Fitting a nanobody to the surface of CutA

The surface this nanobody covered on CutA, a bacterial divalent-cation tolerance protein, ran from two helices across a loop to neighbouring strands. It mixed acidic side chains with aromatic rings, hydrophobic patches and exposed backbone. Nothing was measured in a lab: both structures and outcomes were computed.

The target sequence: MNKDQSWETETLVVLVTAPSAEAQALATKLLEAKLIACANILPSVLSIYSWKGETAVDQESLLVMKTRSEIYAQLEAKIKELHSYEVPEILAVSVERGSKAYLDWVKESLSKVGN

The starting nanobody: EVQLVESGGGLVQAGDSLRLSCTASGRSFSTKTVAWFRQAPGKEREFVSVITLKLDTPDYADSVRGRFSISADSAKNTVYLQMNSLKPEDTAVYYCAVEAKGVHHHRKRAGFYAHWGQGTQVTVSS

A model of the two together, with the target as the first chain:
């Protein structure tokens, strides 16, 4: 029972798919804007979906980004601005638990005015 | 509602260069992505190059990588395709395209583009 608002509400993992040629540029700009603490990029992901009655299979990259809940709205807006897709896949997952040192690092990386 | 006009095509010899322009008009030009495709007679439209304007991230078909370069001039609502070291196999009608609004998009597939120019002919003689 994790009704404690401290850890689940502070850190998010944000998943975004993008064309492989754009993934690093997107992550870099989001990092420079202080909207994510870091990104892991999985460079080869098969995306399978139904499109116009047919199965489409595309190769993309997956960005696995870490941010704080209070930043998410700004992050989503910036991704929508930069992303080549009109409706990009942007999904946030709450972090229930993590190592304290890592979670503290995420928080400190995204502190305004050098916190 | 967006109108795209390609220009700069012509007849050249192998090894020559050409620069194509794609100019957008109309107040509905609001694309994130501009692509070049080409079509030789009897063939499907083939991806050539794409740029995502806000990220400035060009990409190319393998057949043109290193020879072609795509760039944009937002002040003129224009995207350019510089084509160097042209080969007879580059002979085609070249089209610029912009994406339609949608949930899914594949930058290199013609079916994900809704707005197309009328095309400009490039002919490369051997």
């Amino acid at each position: 029972m994790n009704k404690d608002q401290s850890w689940e509400t502070e850190t998010l993992v944000v998943l975004v798919t993008a064309p492989s040629a754009e993934a690093q540029a997107l992550a870099t700009k989001l990092l420079e804007a202080k909207l994510i603490a870091c990104a892991n990029i999985l460079p080869s992901v098969l995306s399978i979906y139904s499109w116009k009655g047919e199965t489409a299979v595309d190769q993309e990259s997956l960005l696995v980004m870490k941010t704080r809940s209070e930043i998410y709205a700004q992050l989503e807006a910036k991704i929508k601005e930069l992303h080549s897709y009109e409706v990009p896949e942007i999904l946030a997952v709450s972090v229930e638990r993590g190592s304290k040192a890592y979670l503290d690092w995420v928080k400190e990386s995204l502190s305004k005015v050098g916190n | 509602e967006v109108q795209l006009v390609e220009s700069g095509g012509g007849l050249v010899q192998a090894g020559d260069s050409l620069r194509l322009s794609c100019t957008a008009s109309g107040r509905s030009f609001s694309t994130k992505t501009v692509a070049w495709f080409r079509q030789a007679p009897g063939k499907e439209r083939e991806f050539v190059s794409v740029i995502t304007l806000k990220l400035d991230t060009p990409d190319y078909a393998d057949s043109v990588r290193g020879r072609f370069s795509i760039s944009a001039d937002s002040a003129k609502n224009t995207v350019y395709l510089q084509m160097n070291s042209l080969k007879p196999e580059d002979t085609a009608v070249y089209y610029c395209a912009v994406e339609a609004k949608g949930v899914h998009h594949h930058r290199k597939r013609a079916g994900f583009y809704a707005h197309w120019g009328q095309g400009t002919q490039v002919t490369v003689s051997s």

Numbering is sequential along each chain and follows no antibody scheme. Of the nanobody's binding loops, CDR1 met the target's backbone around His83, CDR2 lay against the helices bearing Glu22 and Leu82, and CDR3 spread over Tyr85 to Val87 and the strands. Each variant was made from the baseline, the best design so far.

1. The first variant put lysine in place of Arg109 and glutamate in place of Gly111, both in CDR3. Arg109 had formed a salt bridge with the target's Asp58 and hydrogen-bonded to its Val57 backbone, while Gly111 grazed Trp51 and Lys52. The predicted outcome was a complex about as stable as before, and the baseline stayed. Lys109 made no lasting contact and Glu111 remained peripheral, suggesting that the arginine's bonds were dispensable here.

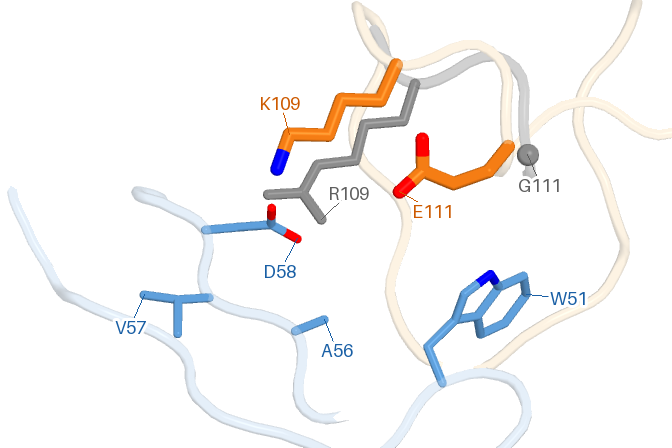
Lysine in place of Arg109 and glutamate in place of Gly111 near target Trp51, Val57 and Asp58, with old side chains gray, new ones orange and target residues blue. Dashes in these pictures mark polar contacts in a single prediction; a bond that most other predictions lack is treated as absent in the text.

2. Next came arginine in place of Lys32, serine in place of Asp59 and threonine in place of Gly102. Lys32 had hydrogen-bonded to the target's backbone at Lys80, His83 and Tyr85, Asp59 had brushed Ala21, and Gly102 had bonded backbone to backbone with Val87. Under these substitutions, predicted binding was worse. No reliable pose emerged, so contacts could not explain the loss.

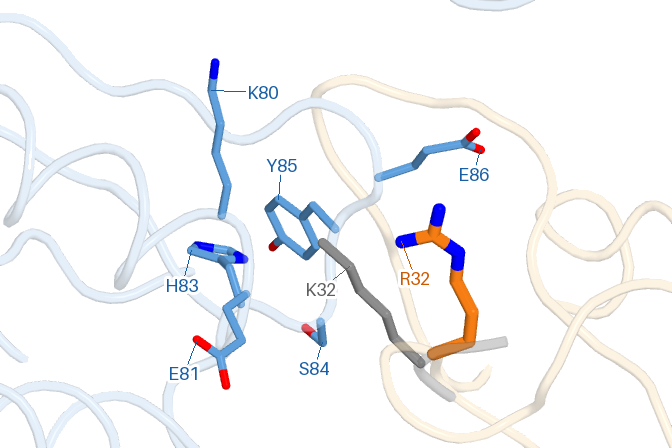
Arginine in place of Lys32, with target Lys80, His83 and Tyr85.

3. This variant had methionine in place of Leu55, tyrosine in place of Thr57 and glutamine in place of Gly102. Leu55 had nestled among the target's Glu22, Leu26, Lys29 and Leu82, with Thr57 against Glu22 and Gly102 bonded to Val87. Probably, going by the prediction, the nanobody now bound less tightly. Its placement was uncertain, although a second loss involving Gly102 hinted that a side chain fitted poorly there.

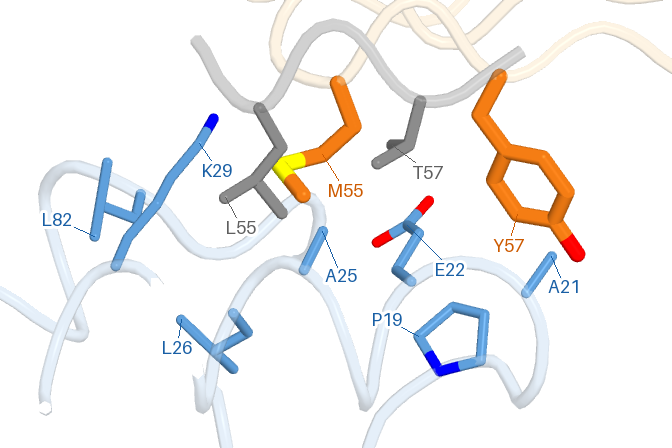
Methionine in place of Leu55 and tyrosine in place of Thr57, with target Glu22, Leu26 and Leu82.

4. Serine went in place of Thr52, arginine in place of Lys54, tyrosine in place of Lys101 and asparagine in place of His106. On the target, Thr52 had hydrogen-bonded to Glu22 and touched Ser84, Lys54 had touched Leu82, Lys101 had touched Glu86, and His106 had bonded to Asp58. What happened to predicted binding was that it went up, making this the baseline. Arg54 added a hydrogen bond to the target's Glu81 backbone, Asn106 kept Asp58, Tyr101 lay on Val87, and Ser52 made only faint contact. Arginine's longer reach may have helped, but no substitution was tested alone.

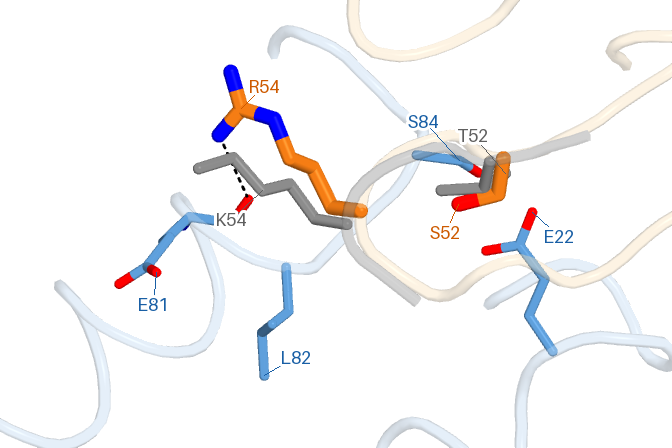
Serine in place of Thr52 and arginine in place of Lys54, with target Glu22, Glu81 and Leu82.

5. CDR3 received serine in place of His105 and histidine in place of Arg107. The backbone of His105 had bonded to the target's Tyr85, while Arg107 had touched Pro19 and formed a salt bridge with Glu22. Predicted affinity increased relative to the baseline, and both substitutions were carried forward. Both new residues rested against the target's Tyr85, and His107 hydrogen-bonded to Ser84. A closer fit to this loop may have outweighed the lost salt bridge.

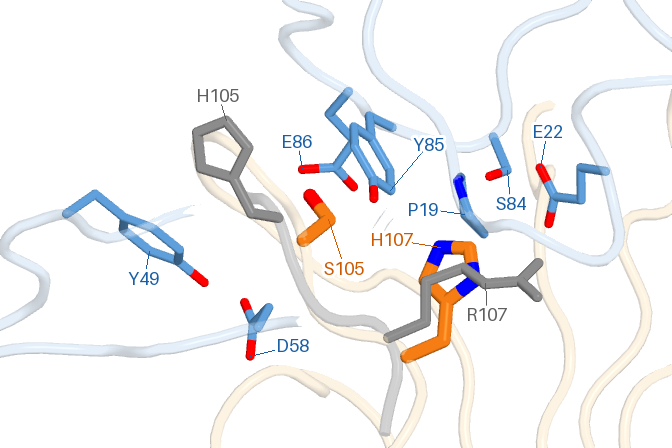
Histidine in place of Arg107 and serine in place of His105, with target Glu22, Ser84 and Tyr85.

6. The next variant carried glutamine in place of Arg54, aspartate in place of Tyr101, glycine in place of Ser105 and isoleucine in place of Phe112. Arg54 had held the target's Glu81 backbone and Leu82, and the others had touched Glu86, Tyr85 and Trp51, respectively. In a word, the prediction was worse. Gln54 kept only Leu82, Asp101 and Ile112 lay against Trp51, and the Gly105 backbone bonded to Glu60 and Tyr85. Losing the Glu81 bond and bringing negative charge to an acidic surface were plausible costs.

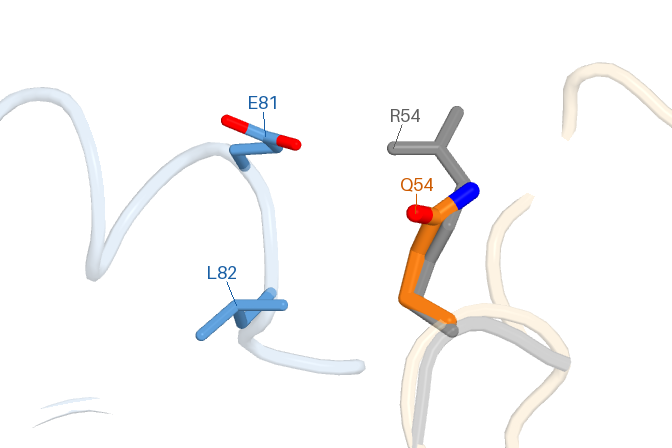
Glutamine in place of Arg54, with target Glu81 and Leu82.

7. Tyrosine in place of Ser52 and tryptophan in place of Leu55 came with asparagine in place of Gly102 and phenylalanine in place of His104. Ser52 had touched the target's Glu22, Leu55 had sat against its helices, Gly102 had skimmed Glu86 and Val87, and His104 had touched Tyr49 and hydrogen-bonded to Glu60. The predicted outcome was a greatly destabilized complex. With no dependable pose, crowding at the helices and loss of the histidine's bond remained guesses.

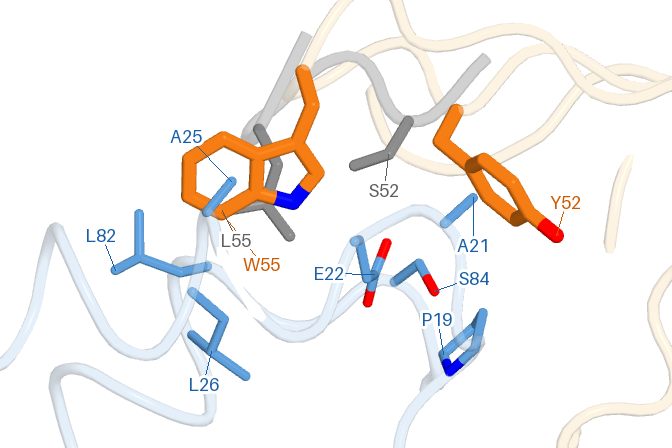
Tryptophan in place of Leu55 and tyrosine in place of Ser52, with target Glu22, Leu26 and Leu82.

8. Valine went in place of Thr33, and glycine in place of both Ser52 and Leu55. Thr33 had grazed the target's Ser84, while the other two had rested on its helical patch. Under these substitutions, modelled binding was far worse. The nanobody had no well-defined position, but glycine would have stripped away the leucine's hydrophobic contact and may have loosened CDR2.

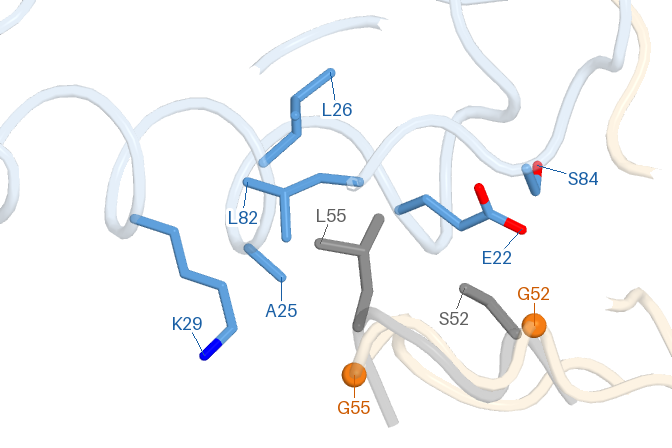
Glycine in place of Leu55 and Ser52, laid onto the baseline's pose beside target Glu22, Leu26 and Leu82.

9. This variant combined threonine in place of Ser52, serine in place of Asp59, and tyrosine in place of both Val103 and Ser105. The old residues had touched the target's Glu22, Ala21, Val87 and Tyr85, respectively. Probably, as modelled, this left the nanobody binding far less tightly. Ser59 eased off Ala21, yet the others kept their partners, Thr52 reached Ser84, and the Tyr105 backbone bonded to Tyr85. The contacts did not explain so large a drop.

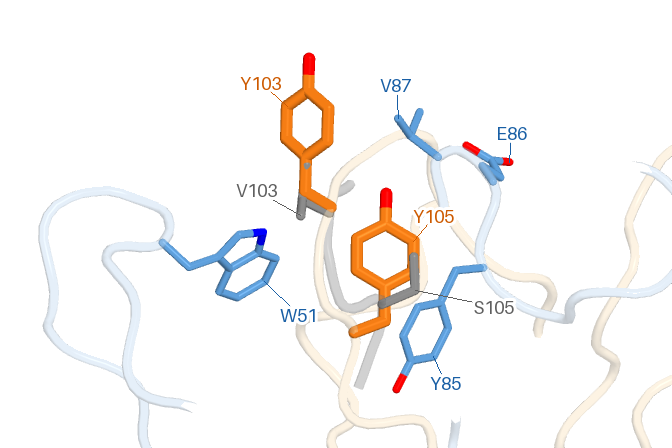
Tyrosine in place of Ser105 and Val103, with target Trp51, Tyr85 and Val87.

10. Then came tyrosine in place of Leu55, phenylalanine in place of Ser105, and aspartate in place of both Gly102 and Asn106. Leu55 had met the target's helices, Ser105 its Tyr85 and Asn106 its Asp58, with Gly102 close to Glu86. What happened to computed binding was that it fell steeply. No trustworthy pose resulted. The aspartates may have been repelled by the target's acids, or the rings may have been too bulky.

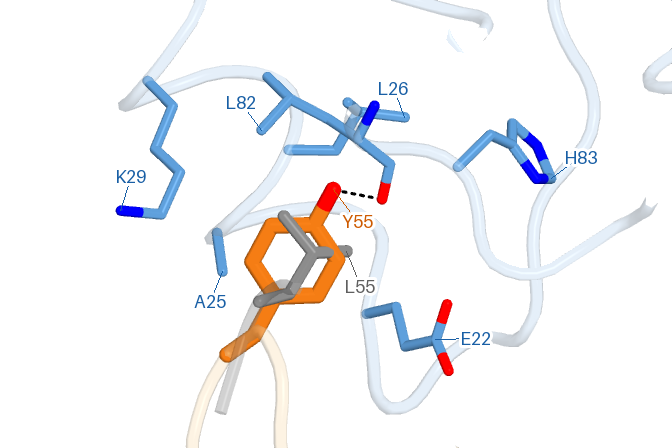
Tyrosine in place of Leu55, with target Glu22, Leu26, Lys29 and Leu82.

11. Histidine went in place of Ser52, and leucine in place of both Pro58 and Ser105. Ser52 had touched the target's Glu22 and Ser105 its Tyr85, while Pro58 had just reached Ala21. Against the baseline, predicted affinity decreased sharply. His52 bonded to the target's Leu82 backbone, the Leu105 backbone bonded to Tyr85, and Arg54 gained a salt bridge with Glu81. However, the nanobody's Lys32, Arg54 and His107 lost their packing against Ser84, Leu82 and Tyr85, suggesting that larger side chains had displaced their neighbours.

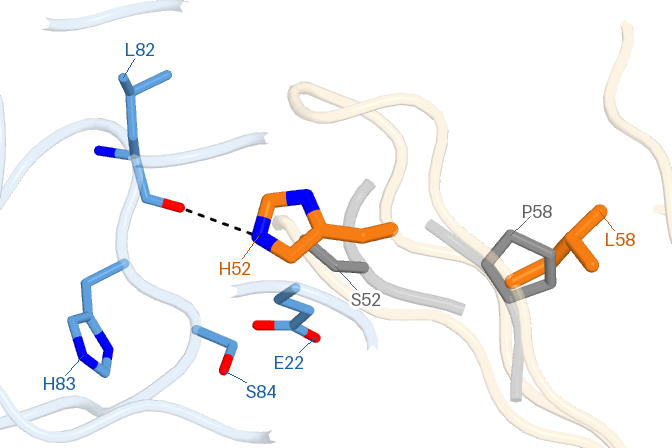
Histidine in place of Ser52 and leucine in place of Pro58, with target Glu22, Leu82 and Ser84.

12. This variant paired isoleucine in place of Asp59 with tyrosine in place of Asn106. Asp59 had leaned on the target's Ala21, and Asn106 had hydrogen-bonded to its Asp58. Summed up briefly, the prediction was much worse. Ile59 kept Ala21, but Tyr106 left Asp58 for the target's backbone from Ser84 to Glu86, while the nanobody's Ser52 and Tyr101 lost contacts. The ring probably unsettled the wider fit.

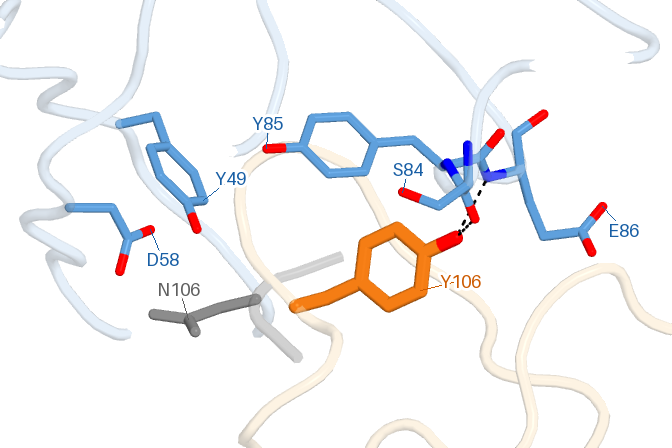
Tyrosine in place of Asn106, with target Asp58, Ser84, Tyr85 and Glu86.

13. Serine in place of Thr33 accompanied leucine in place of Thr57. Thr33 had brushed the target's Ser84, and Thr57 had rested on its Glu22. The predicted outcome was a less stable complex. Both contacts persisted, although the nanobody's Tyr101 came away from Glu86. Leucine may have suited the charged Glu22 less well than threonine, but the contacts gave no clear cause.

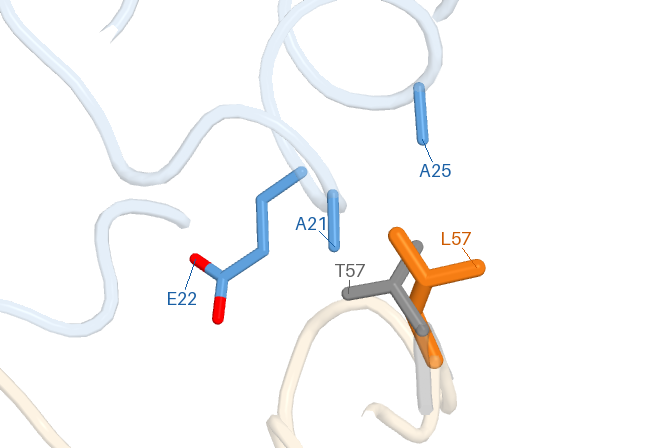
Leucine in place of Thr57, with target Ala21, Glu22 and Ala25.

14. Next were arginine in place of Lys32, isoleucine in place of Arg54 and tyrosine in place of Phe112. Lys32 had bonded to the target's backbone at Lys80 and His83, and Arg54 at Glu81, while Phe112 lay on Trp51. Under these substitutions, expected binding was far worse. Arg32 took over the Glu81 bond, Ile54 kept only Leu82, and Tyr112 stayed on Trp51. This helix end may have preferred the original pair of positive side chains, which suited its exposed carbonyls.

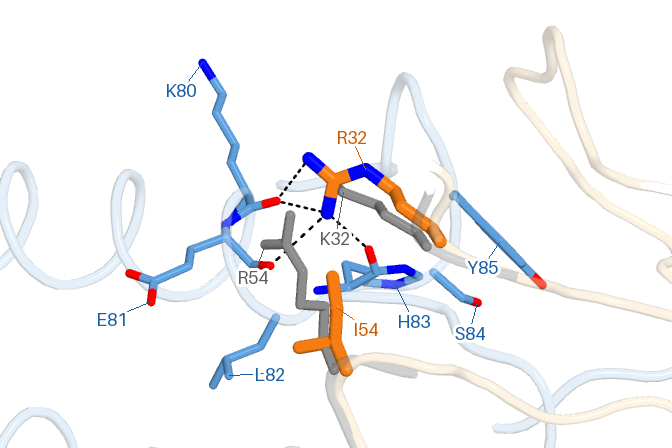
Arginine in place of Lys32 and isoleucine in place of Arg54, with target Lys80 through Tyr85.

15. This variant had isoleucine in place of Leu55, methionine in place of Thr57, arginine in place of Glu99 and aspartate in place of Asn106. Leu55 had spanned the target's helices, Thr57 had touched Glu22 and Asn106 had bonded to Asp58, whereas Glu99 had no regular partner. Probably, by the computed result, the nanobody bound less tightly. Ile55 lost the target's Leu26 and Leu82, and Asp106 lost the Asp58 bond, perhaps through repulsion. Met57 kept Glu22, and Arg99 hardly reached Tyr85. The losses apparently outweighed new hydrogen bonds from the nanobody's Ser52 and Gly102.

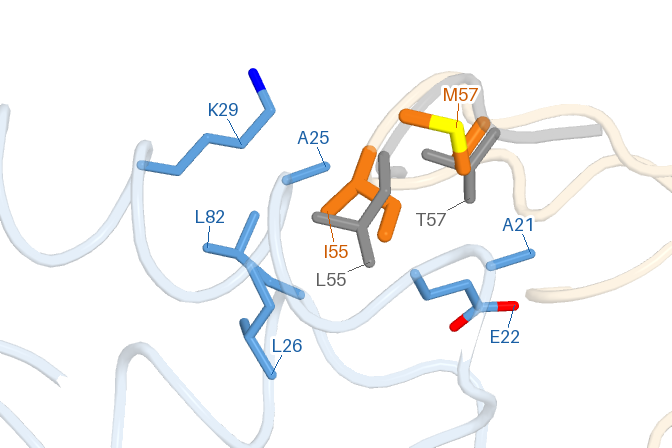
Isoleucine in place of Leu55 and methionine in place of Thr57, with target Glu22, Leu26 and Leu82.

16. Valine went in place of Thr33, lysine in place of Tyr101 and histidine in place of Phe112. Thr33 had grazed the target's Ser84, Tyr101 had touched its Glu86, and Phe112 its Trp51. What happened to predicted binding was that it rose, and this became the baseline. Lys101, the starting residue restored, now formed a salt bridge with Glu86, while Val33 and His112 kept their predecessors' contacts. Charge pairing was a likely contributor, though it was not isolated.

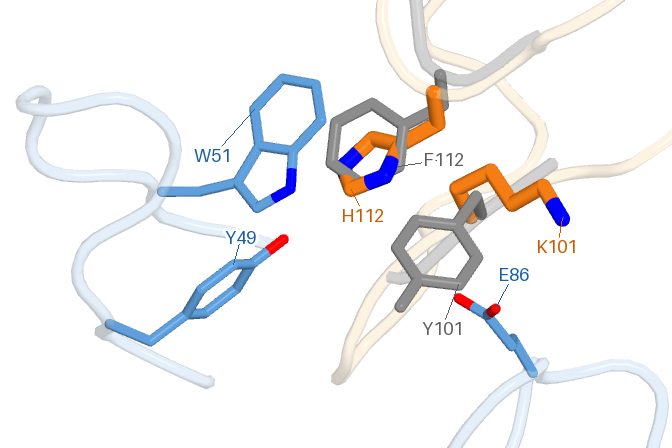
Lysine in place of Tyr101 and histidine in place of Phe112, with target Tyr49, Trp51 and Glu86.

17. CDR3 received threonine in place of Lys101 and proline in place of Val103. Lys101 had paired with the target's Glu86, and Val103 had rested on its Val87. Predicted affinity decreased relative to the baseline, which was kept. Pro103 still met Val87, but Thr101 only skimmed Trp51, and the nanobody's Gly102 lost its bond to Glu86. The missing salt bridge or a proline-stiffened loop could have been responsible.

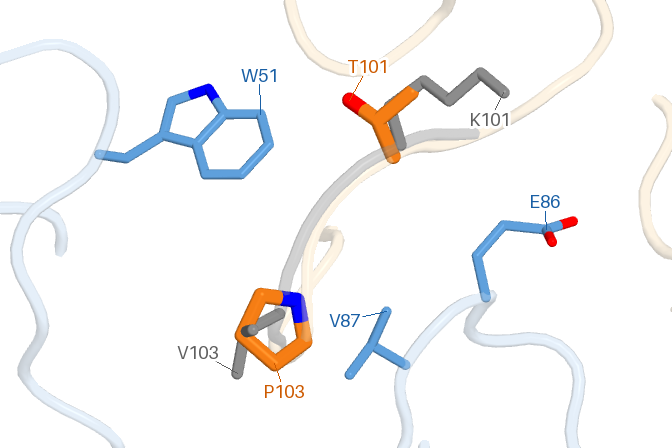
Proline in place of Val103 and threonine in place of Lys101, with target Trp51, Glu86 and Val87.

The best design was variant 16, which had a confidently modelled interface and was predicted to bind far better than the start. It differed from the starting nanobody by Val33, Ser52, Arg54, Ser105, Asn106, His107 and His112.

Its sequence: EVQLVESGGGLVQAGDSLRLSCTASGRSFSTKVVAWFRQAPGKEREFVSVISLRLDTPDYADSVRGRFSISADSAKNTVYLQMNSLKPEDTAVYYCAVEAKGVHSNHKRAGHYAHWGQGTQVTVSS

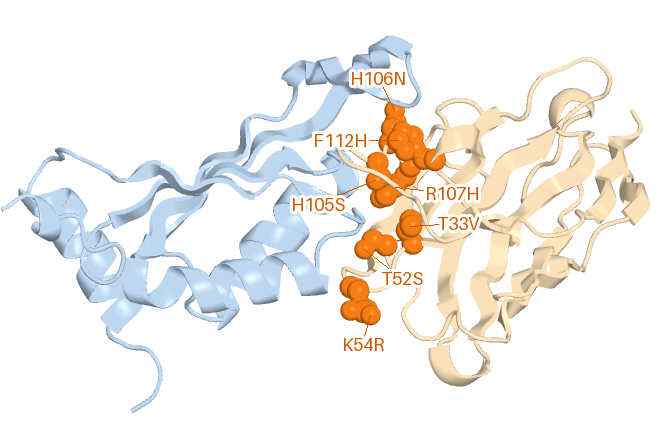
The whole final complex, with the target pale blue, the nanobody pale orange and side chains that differ from the start as orange spheres.

At the target's helices, the predictions favored a nanobody with Leu55 against Leu26 and Leu82, flanked by small polar residues at 52 and 57 beside Glu22. They also favored positive side chains, Lys32 and Arg54, donating hydrogen bonds to the target's backbone between Lys80 and His83.

In CDR3, the favored design paired Lys101 with the target's Glu86, kept glycine at 102 and set Val103 against Val87. Polar side chains did much of the rest: His104 met the target's Tyr49 and Glu60, Asn106 its Asp58, Ser105 and His107 its Ser84 and Tyr85 stretch, and the ring of His112 its Trp51.

The predictions disfavored variants that replaced the nanobody's Leu55 or Gly102, put large side chains at 52 or 105, or placed aspartate at 101 or 106, facing the target's acids. Because substitutions always came in groups, these preferences remained inferences. Several variants gained hydrogen bonds and still fared worse, so the predictions appeared to favor a good fit across the whole surface over any one extra bond.